Biochemist: The target is a bacterial DUF2442 domain-containing protein: MFYKIKDVKPLPEYNLLINFVNGECKQYNVASLFNKFESFKTLSNVKGLFEQVQVDSGGYGISWNDDIDLSCNELWENGRVVDYV

The starting antibody Fv is: VH: EVQLVQSGAEVKKPGASVKVSCKASGYTDDDNMMHWVRQAPGQGLEWIGGIDPELGYTKYRQKFQGRVTMTADTSTSTVYMELSSLRSEDTAVYYCARVQIKERGIYIHFFLHVWGQGTLVTVSS VL: DVQVTQSPSSLSASVGDRVTITCRSSQSINGGYGRRTWSWYLHKPGKAPQLLIYEISNRASGVPDRFSGSGSGTDFTLTISSLQPEDFATYYCMQHNRNRYTFGQGTKVEIK

Predicted structure:
Amino acid sequence: MFYKIKDVKPLPEYNLLINFVNGECKQYNVASLFNKFESFKTLSNVKGLFEQVQVDSGGYGISWNDDIDLSCNELWENGRVVDYV
Amino acid sequence: EVQLVQSGAEVKKPGASVKVSCKASGYTDDDNMMHWVRQAPGQGLEWIGGIDPELGYTKYRQKFQGRVTMTADTSTSTVYMELSSLRSEDTAVYYCARVQIKERGIYIHFFLHVWGQGTLVTVSS
Amino acid sequence: DVQVTQSPSSLSASVGDRVTITCRSSQSINGGYGRRTWSWYLHKPGKAPQLLIYEISNRASGVPDRFSGSGSGTDFTLTISSLQPEDFATYYCMQHNRNRYTFGQGTKVEIK
Repeated sequence: MFYKIKDVKPLPEYNLLINFVNGECKQYNVASLFNKFESFKTLSNVKGLFEQVQVDSGGYGISWNDDIDLSCNELWENGRVVDYV
Repeated sequence: EVQLVQSGAEVKKPGASVKVSCKASGYTDDDNMMHWVRQAPGQGLEWIGGIDPELGYTKYRQKFQGRVTMTADTSTSTVYMELSSLRSEDTAVYYCARVQIKERGIYIHFFLHVWGQGTLVTVSS
Repeated sequence: DVQVTQSPSSLSASVGDRVTITCRSSQSINGGYGRRTWSWYLHKPGKAPQLLIYEISNRASGVPDRFSGSGSGTDFTLTISSLQPEDFATYYCMQHNRNRYTFGQGTKVEIK
């Protein structure tokens, strides 16, 4: 089962606010990936890139460019439930 | 068990539009993401774009931006590809293909598992 | 844009031969854990394409074990260990990253 993404909003300190199609809202910290995946370090090294995040076609993930993305289920399983939006 | 059935062959003049349908029959589920691929005579396979019928999200290869529109009718399990401003080099067999999805860590991989039979579109003056 | 080069463009072979087809990418991939991956397709005239290999080396359901895929970095290979009469077709590799799909130009495998 895929928890498709409706929209994503970049927050300070490499946090993301994710609204899922099912109505749930979660916050996810991308900085936790910087030491695990080399391509993600670019988000901290290139000014303004983190804020360019977009939902991928079909809501199956988010991406910053052709080289940096995350799946919807990663955001669902490892995101933290937040109260609103 | 899932089958994709496409609309029949079309003959069009340059400058016209064509709309090809692709209907899923047999088994359907929530993951009905569909891609379109074409093959011109003597050429290889070329990806055109894809649609998520449930959400209406589309992605088109840059070459086709502005000329292609993909739509879906979920009540009939049918997706459509419309290509406008046709030229002779758009003569091809057009295939729809259902995406199979695989999770791999923080990523998702797509591959084209089930294909329609193809629709020949001929553009001639 | 990712560039994919497939070789050879055609080959002639006999039943029982070992056949190797190679695709090369302008972009390296992350071993199998990255967002980019490879698949291989078989296409016969008048038929729909058929998925053979996904995620570099996994056979699709119903695909015989004489078909194998391998590779890393920029070079990826489809091998048919013992060519059968039904294997005469055109073979395509494809690289994708969820947002973009790039086919190789194809390899036509013909009977000698």

Structural biologist: All structures and outcomes here are computed predictions, with no experimental check.

Biochemist: Numbering each chain sequentially, what does VH Tyr57→Arg in CDR-H2 do?

Structural biologist: It ranks better and becomes the incumbent. Tyrosine hydrogen-bonds to the target's Lys6 backbone and lies against Ser57, Gly58 and Gly59. Arginine gives up the glycines but adds contact with Val55 and a bond to the Ile5 backbone. Its hydrogen-bond donors probably suit these backbone carbonyls.

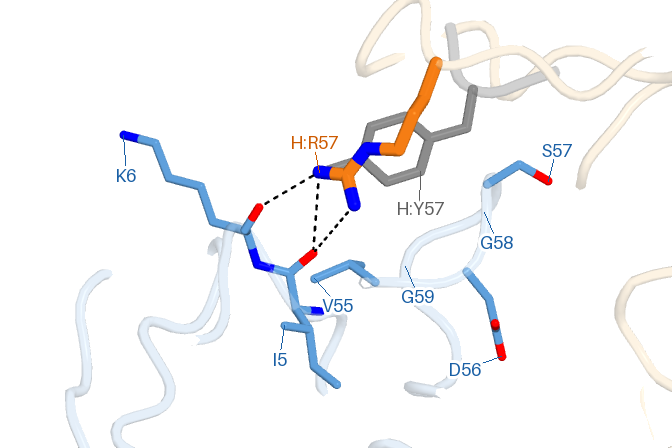
VH Tyr57→Arg, with the old side chain gray, the new one orange and target residues, including Ile5, Lys6 and Ser57, blue. Dashes in these pictures mark polar contacts in a single prediction; the text counts only contacts that most of the models share.

Biochemist: What about VH Met33→Asp in CDR-H1?

Structural biologist: Predicted affinity falls. Methionine rests against target Ser57, Gly58 and Tyr60, whereas aspartate only grazes the first two. It may be too short to fill this space.

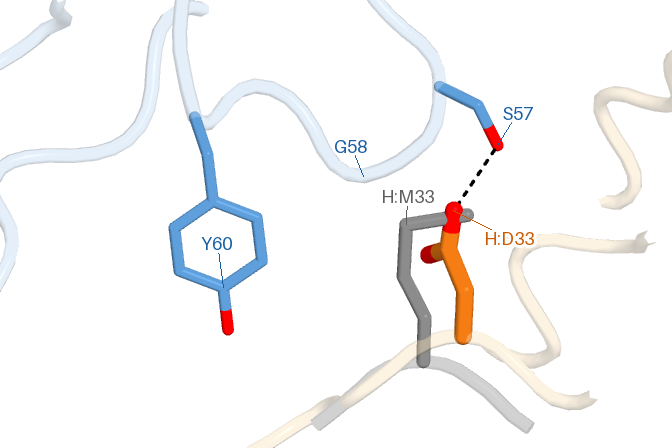
VH Met33→Asp beside target Ser57, Gly58 and Tyr60.

Biochemist: And VL Arg98→His in CDR-L3?

Structural biologist: The ranking is about the same, so arginine stays. Histidine loses the salt bridges to target Asp56 and Asp69 and a bond to the Leu70 backbone, but contacts both aspartates and Ser63. A full positive charge seems dispensable here.

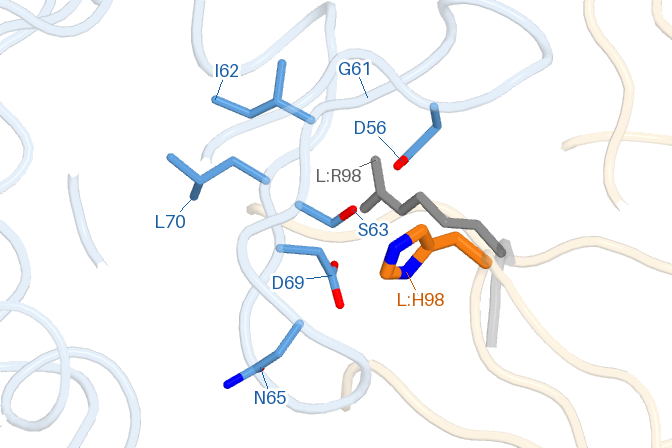
VL Arg98→His with target Asp56, Ser63, Asp69 and Leu70.

Biochemist: How does VH Tyr107→Arg in CDR-H3 fare?

Structural biologist: It ranks worse. Tyrosine skims target Phe37, Phe40, Asp69 and Ser71, and arginine skims only the latter two. VL Arg35 also loses its bonds to target Asp67, so the cost may be partly indirect.

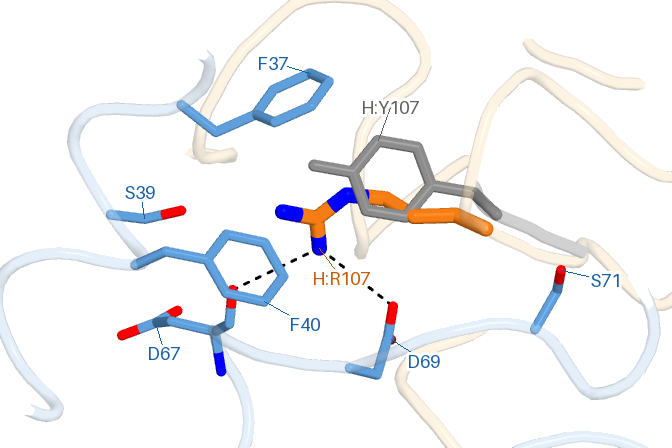
VH Tyr107→Arg near target Phe37, Phe40, Asp69 and Ser71.

Biochemist: Suppose VH Ile108→Ala in CDR-H3 comes with VL Asn97→Leu in CDR-L3?

Structural biologist: Predicted affinity rises sharply, and this design becomes the incumbent. Alanine keeps isoleucine's contact with target Ser71 but leaves Phe2 and Tyr60, while VH Asn32 gains a hydrogen bond to that tyrosine. Leucine rests against target Asp66, whose backbone the asparagine hydrogen-bonded. Less bulk in CDR-H3 may let the loops settle better, but neither substitution is tested alone, so neither can take the credit.

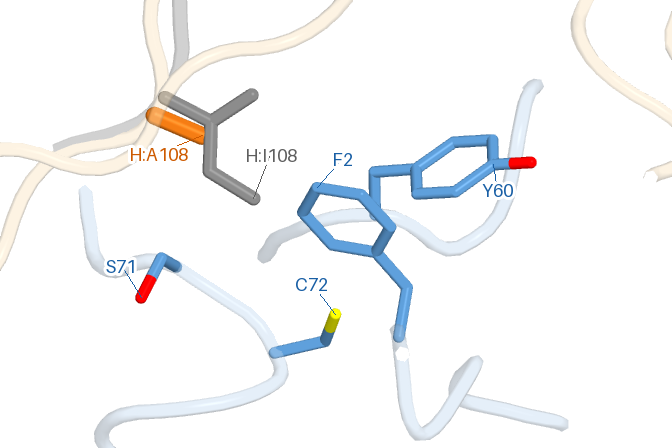
VH Ile108→Ala with target Phe2, Tyr60 and Ser71.

Biochemist: What happens with VL Asn99→Ser in CDR-L3?

Structural biologist: The predicted effect is neutral, and the incumbent stands. Serine loses contact with target Asp56 but keeps the hydrogen bond to Ser57 and also bonds to its backbone. A small polar group appears sufficient.

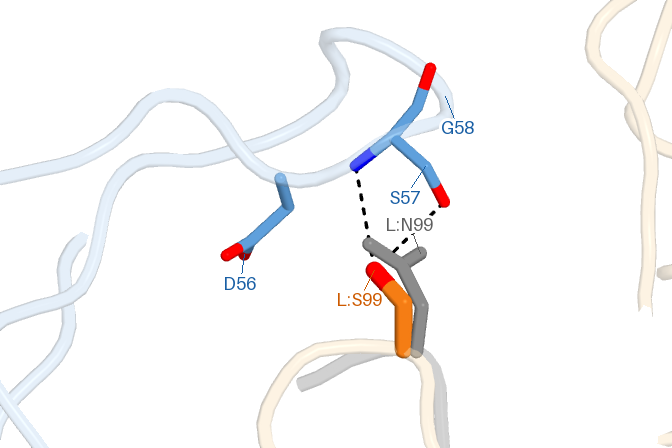
VL Asn99→Ser beside target Asp56 and Ser57.

Biochemist: And VH Ile101→Tyr with VH Glu103→Val, both in CDR-H3?

Structural biologist: That design ranks worse. Tyrosine covers target Phe2 and Tyr60 as isoleucine does. Valine still touches target Asn73 but loses glutamate's hydrogen bond to it and the contact with Phe2. Either those losses or tyrosine's bulk could be responsible.

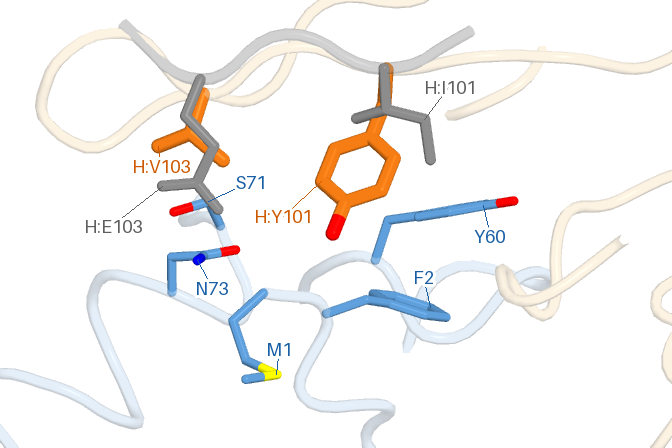
VH Ile101→Tyr and VH Glu103→Val with target Phe2, Tyr60 and Asn73.

Biochemist: What of VH Glu103→Phe with VL Gly31→Arg in CDR-L1?

Structural biologist: The predicted effect is negative. Phenylalanine spreads across target Phe2, Ser71, Cys72 and Asn73 but cannot keep the Asn73 hydrogen bond. Arginine finds no stable partner where glycine brushed target Phe37, Ser39 and Asp67. Losing the bond or glycine's flexibility may matter, though the pair cannot tell us which.

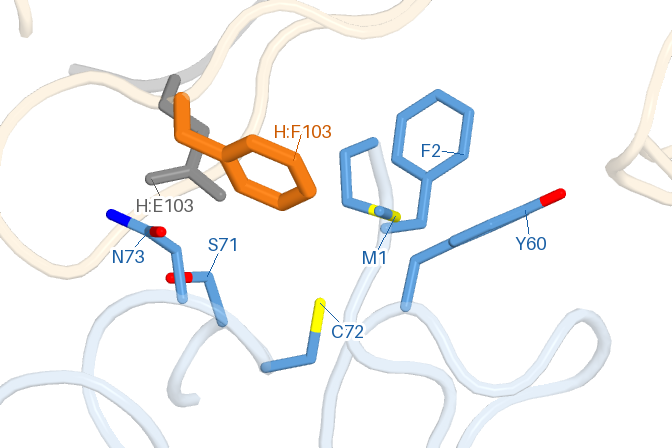
VH Glu103→Phe with target Phe2, Ser71, Cys72 and Asn73.

Biochemist: How about VH Ile101→Ser?

Structural biologist: Predicted affinity falls steeply. Isoleucine lies against the rings of target Phe2 and Tyr60, which serine hardly reaches. As the only substitution, it suggests that this aromatic patch needs hydrophobic cover from this position.

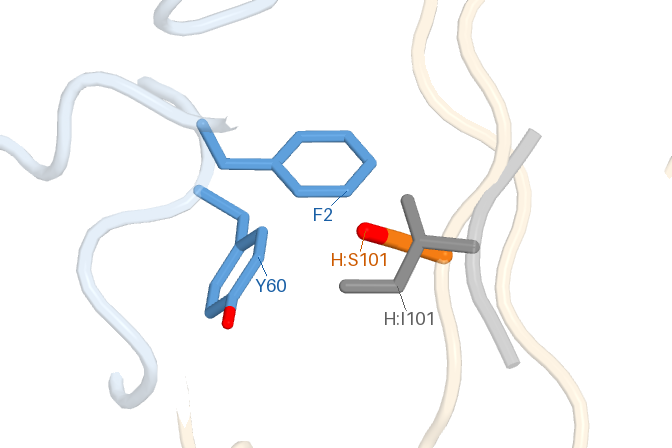
VH Ile101→Ser beside target Phe2 and Tyr60.

Biochemist: What comes of VH Tyr107→Gln with VL Asn99→Val?

Structural biologist: It ranks far worse. Glutamine gains a hydrogen bond to target Asp69, which tyrosine only skimmed. Valine, however, loses the bond to target Ser57 and most contact with Asp56, and VL Arg35 releases the target's Asp66 backbone. Valine may suit this polar spot poorly, but replacing the tyrosine could also contribute.

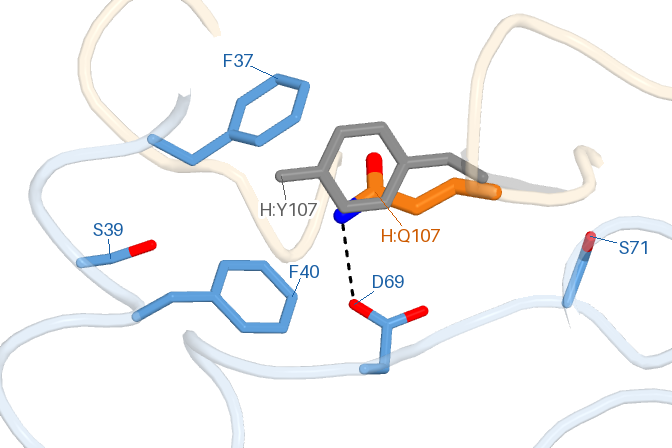
VH Tyr107→Gln near target Phe37, Phe40 and Asp69.

Biochemist: And VL Asn30→Asp in CDR-L1?

Structural biologist: It ranks about level, so asparagine stays. The backbone hydrogen bond from this position to target Ser39 disappears, leaving no lasting contact. New contacts from the same loop to target Phe37 and Asp67 may compensate.

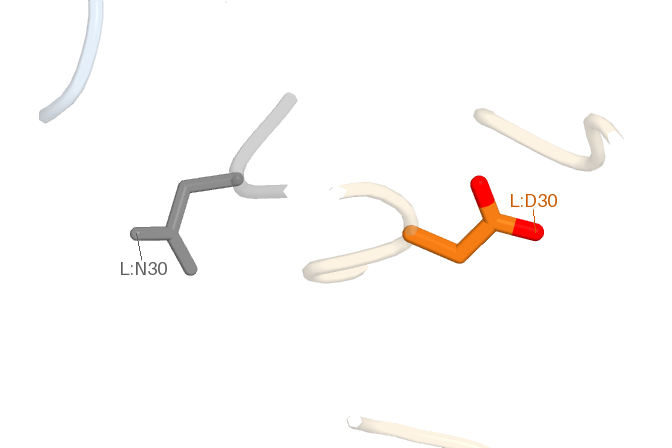
VL Asn30→Asp, with the old binder overlaid on the new pose and no target residue near enough to draw.

Biochemist: What does VH Phe110→Val in CDR-H3 do?

Structural biologist: Predicted affinity falls. Phenylalanine meets target Tyr60, while valine makes no persistent contact, and VH Met33 loses that tyrosine too. The large ring probably helps enclose it.

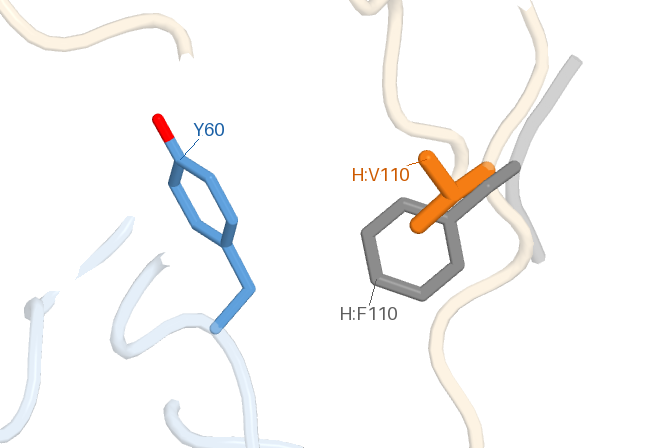
VH Phe110→Val with target Tyr60.

Biochemist: How does VL Asn99→Asp compare?

Structural biologist: Predicted affinity is essentially unchanged, and the incumbent remains. Aspartate keeps the contact with target Asp56 and the bond to Ser57, adding one to the Ser57 backbone. As with serine, hydrogen bonding seems to matter more than the exact side chain.

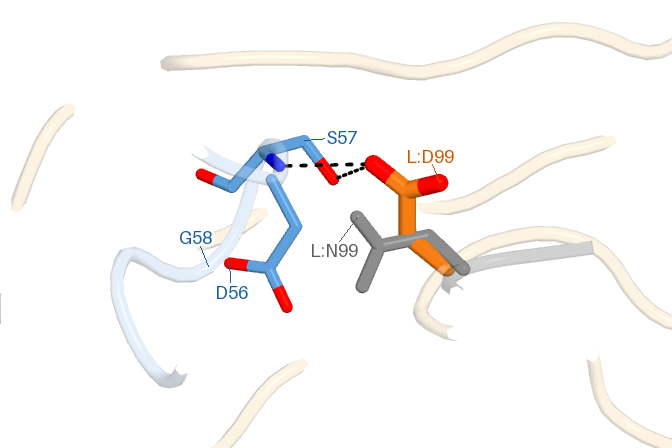
VL Asn99→Asp beside target Asp56 and Ser57.

Biochemist: Suppose VH Glu54→Gln in CDR-H2 is paired with VL Tyr33→Arg in CDR-L1?

Structural biologist: The predicted effect is neutral, and neither is kept. The salt bridge to target Lys4 becomes a hydrogen bond, and arginine, like tyrosine, only brushes target Phe37. The charge may be expendable because VH Asp52 also pairs with that lysine.

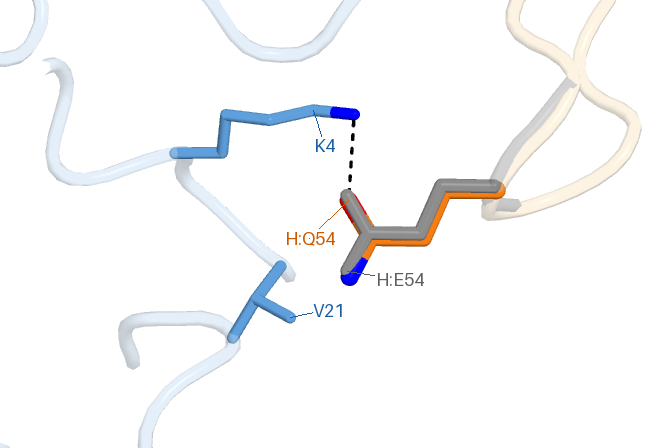
VH Glu54→Gln with target Lys4 and Val21.

Biochemist: What about VH Lys59→Thr in CDR-H2 with VL Ser28→Tyr in CDR-L1?

Structural biologist: The predicted effect is strongly negative. Threonine hydrogen-bonds to target Ser57, which lysine only grazed, and tyrosine loses serine's faint contact with target Asp67. CDR-L3 loses some packing against target Asp56 and Asn65, but other contacts appear. These shifts do not explain so large a drop.

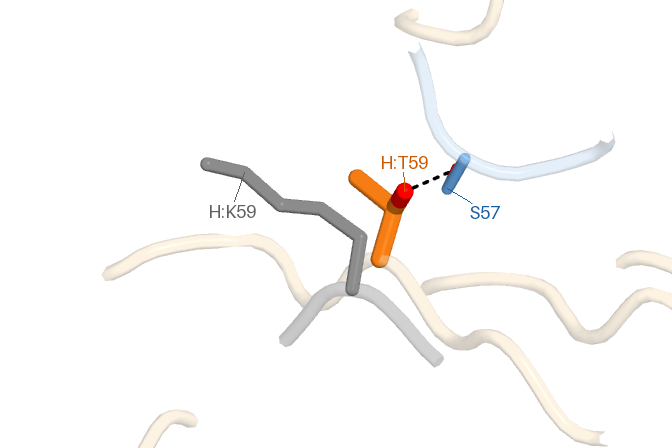
VH Lys59→Thr beside target Ser57.

Biochemist: And VH Met33→Glu?

Structural biologist: It ranks about the same, so methionine stays. Glutamate keeps the contacts with target Gly58 and Tyr60 and adds a hydrogen bond to the Gly58 backbone. Since the shorter aspartate ranks worse in an earlier background, reach probably matters more than charge.

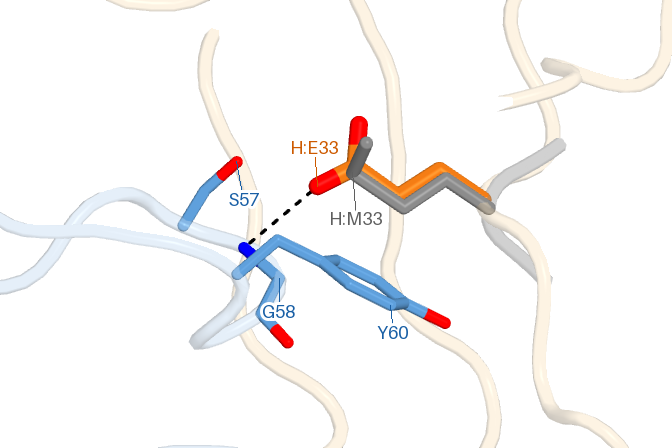
VH Met33→Glu beside target Ser57, Gly58 and Tyr60.

Biochemist: Which design is best overall?

Structural biologist: The incumbent carrying VH Tyr57→Arg, VH Ile108→Ala and VL Asn97→Leu. It ranks far better than the start, and its interface is predicted with confidence.

Its sequence is: VH: EVQLVQSGAEVKKPGASVKVSCKASGYTDDDNMMHWVRQAPGQGLEWIGGIDPELGRTKYRQKFQGRVTMTADTSTSTVYMELSSLRSEDTAVYYCARVQIKERGIYAHFFLHVWGQGTLVTVSS VL: DVQVTQSPSSLSASVGDRVTITCRSSQSINGGYGRRTWSWYLHKPGKAPQLLIYEISNRASGVPDRFSGSGSGTDFTLTISSLQPEDFATYYCMQHLRNRYTFGQGTKVEIK

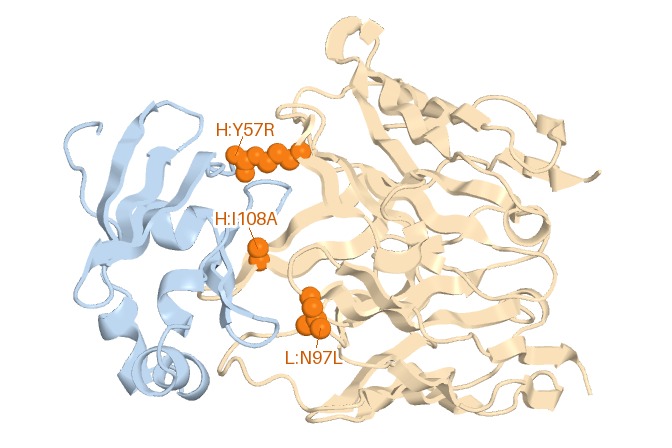
The final complex, with the target pale blue, the binder pale orange and side chains that differ from the start as orange spheres.

Biochemist: So what does this target want from a binder?

Structural biologist: The predictions favor hydrophobic cover for target Phe2 and Tyr60. VH Ile101 meets both, while VH Phe110 and a long side chain at VH position 33 meet the tyrosine. They also favor VH Arg57 donating hydrogen bonds to the target's Ile5 and Lys6 backbone, and VH Ala108 together with VL Leu97.

Around that core, VL position 99 accepts small polar residues that bond to target Ser57. VH Glu103, bonded to target Asn73, seems worth keeping, though the evidence comes only from paired substitutions. VH Ile106 covers target Phe37, Phe40 and Leu70, and VH Asp52, VL Arg35 and VL Arg100 form salt bridges with target Lys4, Asp69 and Asp66 respectively, but no design varies these positions.

The predictions argue against shortening VH residues 33, 101 or 110, and against replacing VH Tyr107 despite its light contacts. They also caution against counting on an extra hydrogen bond alone, since several designs gain one without ranking better.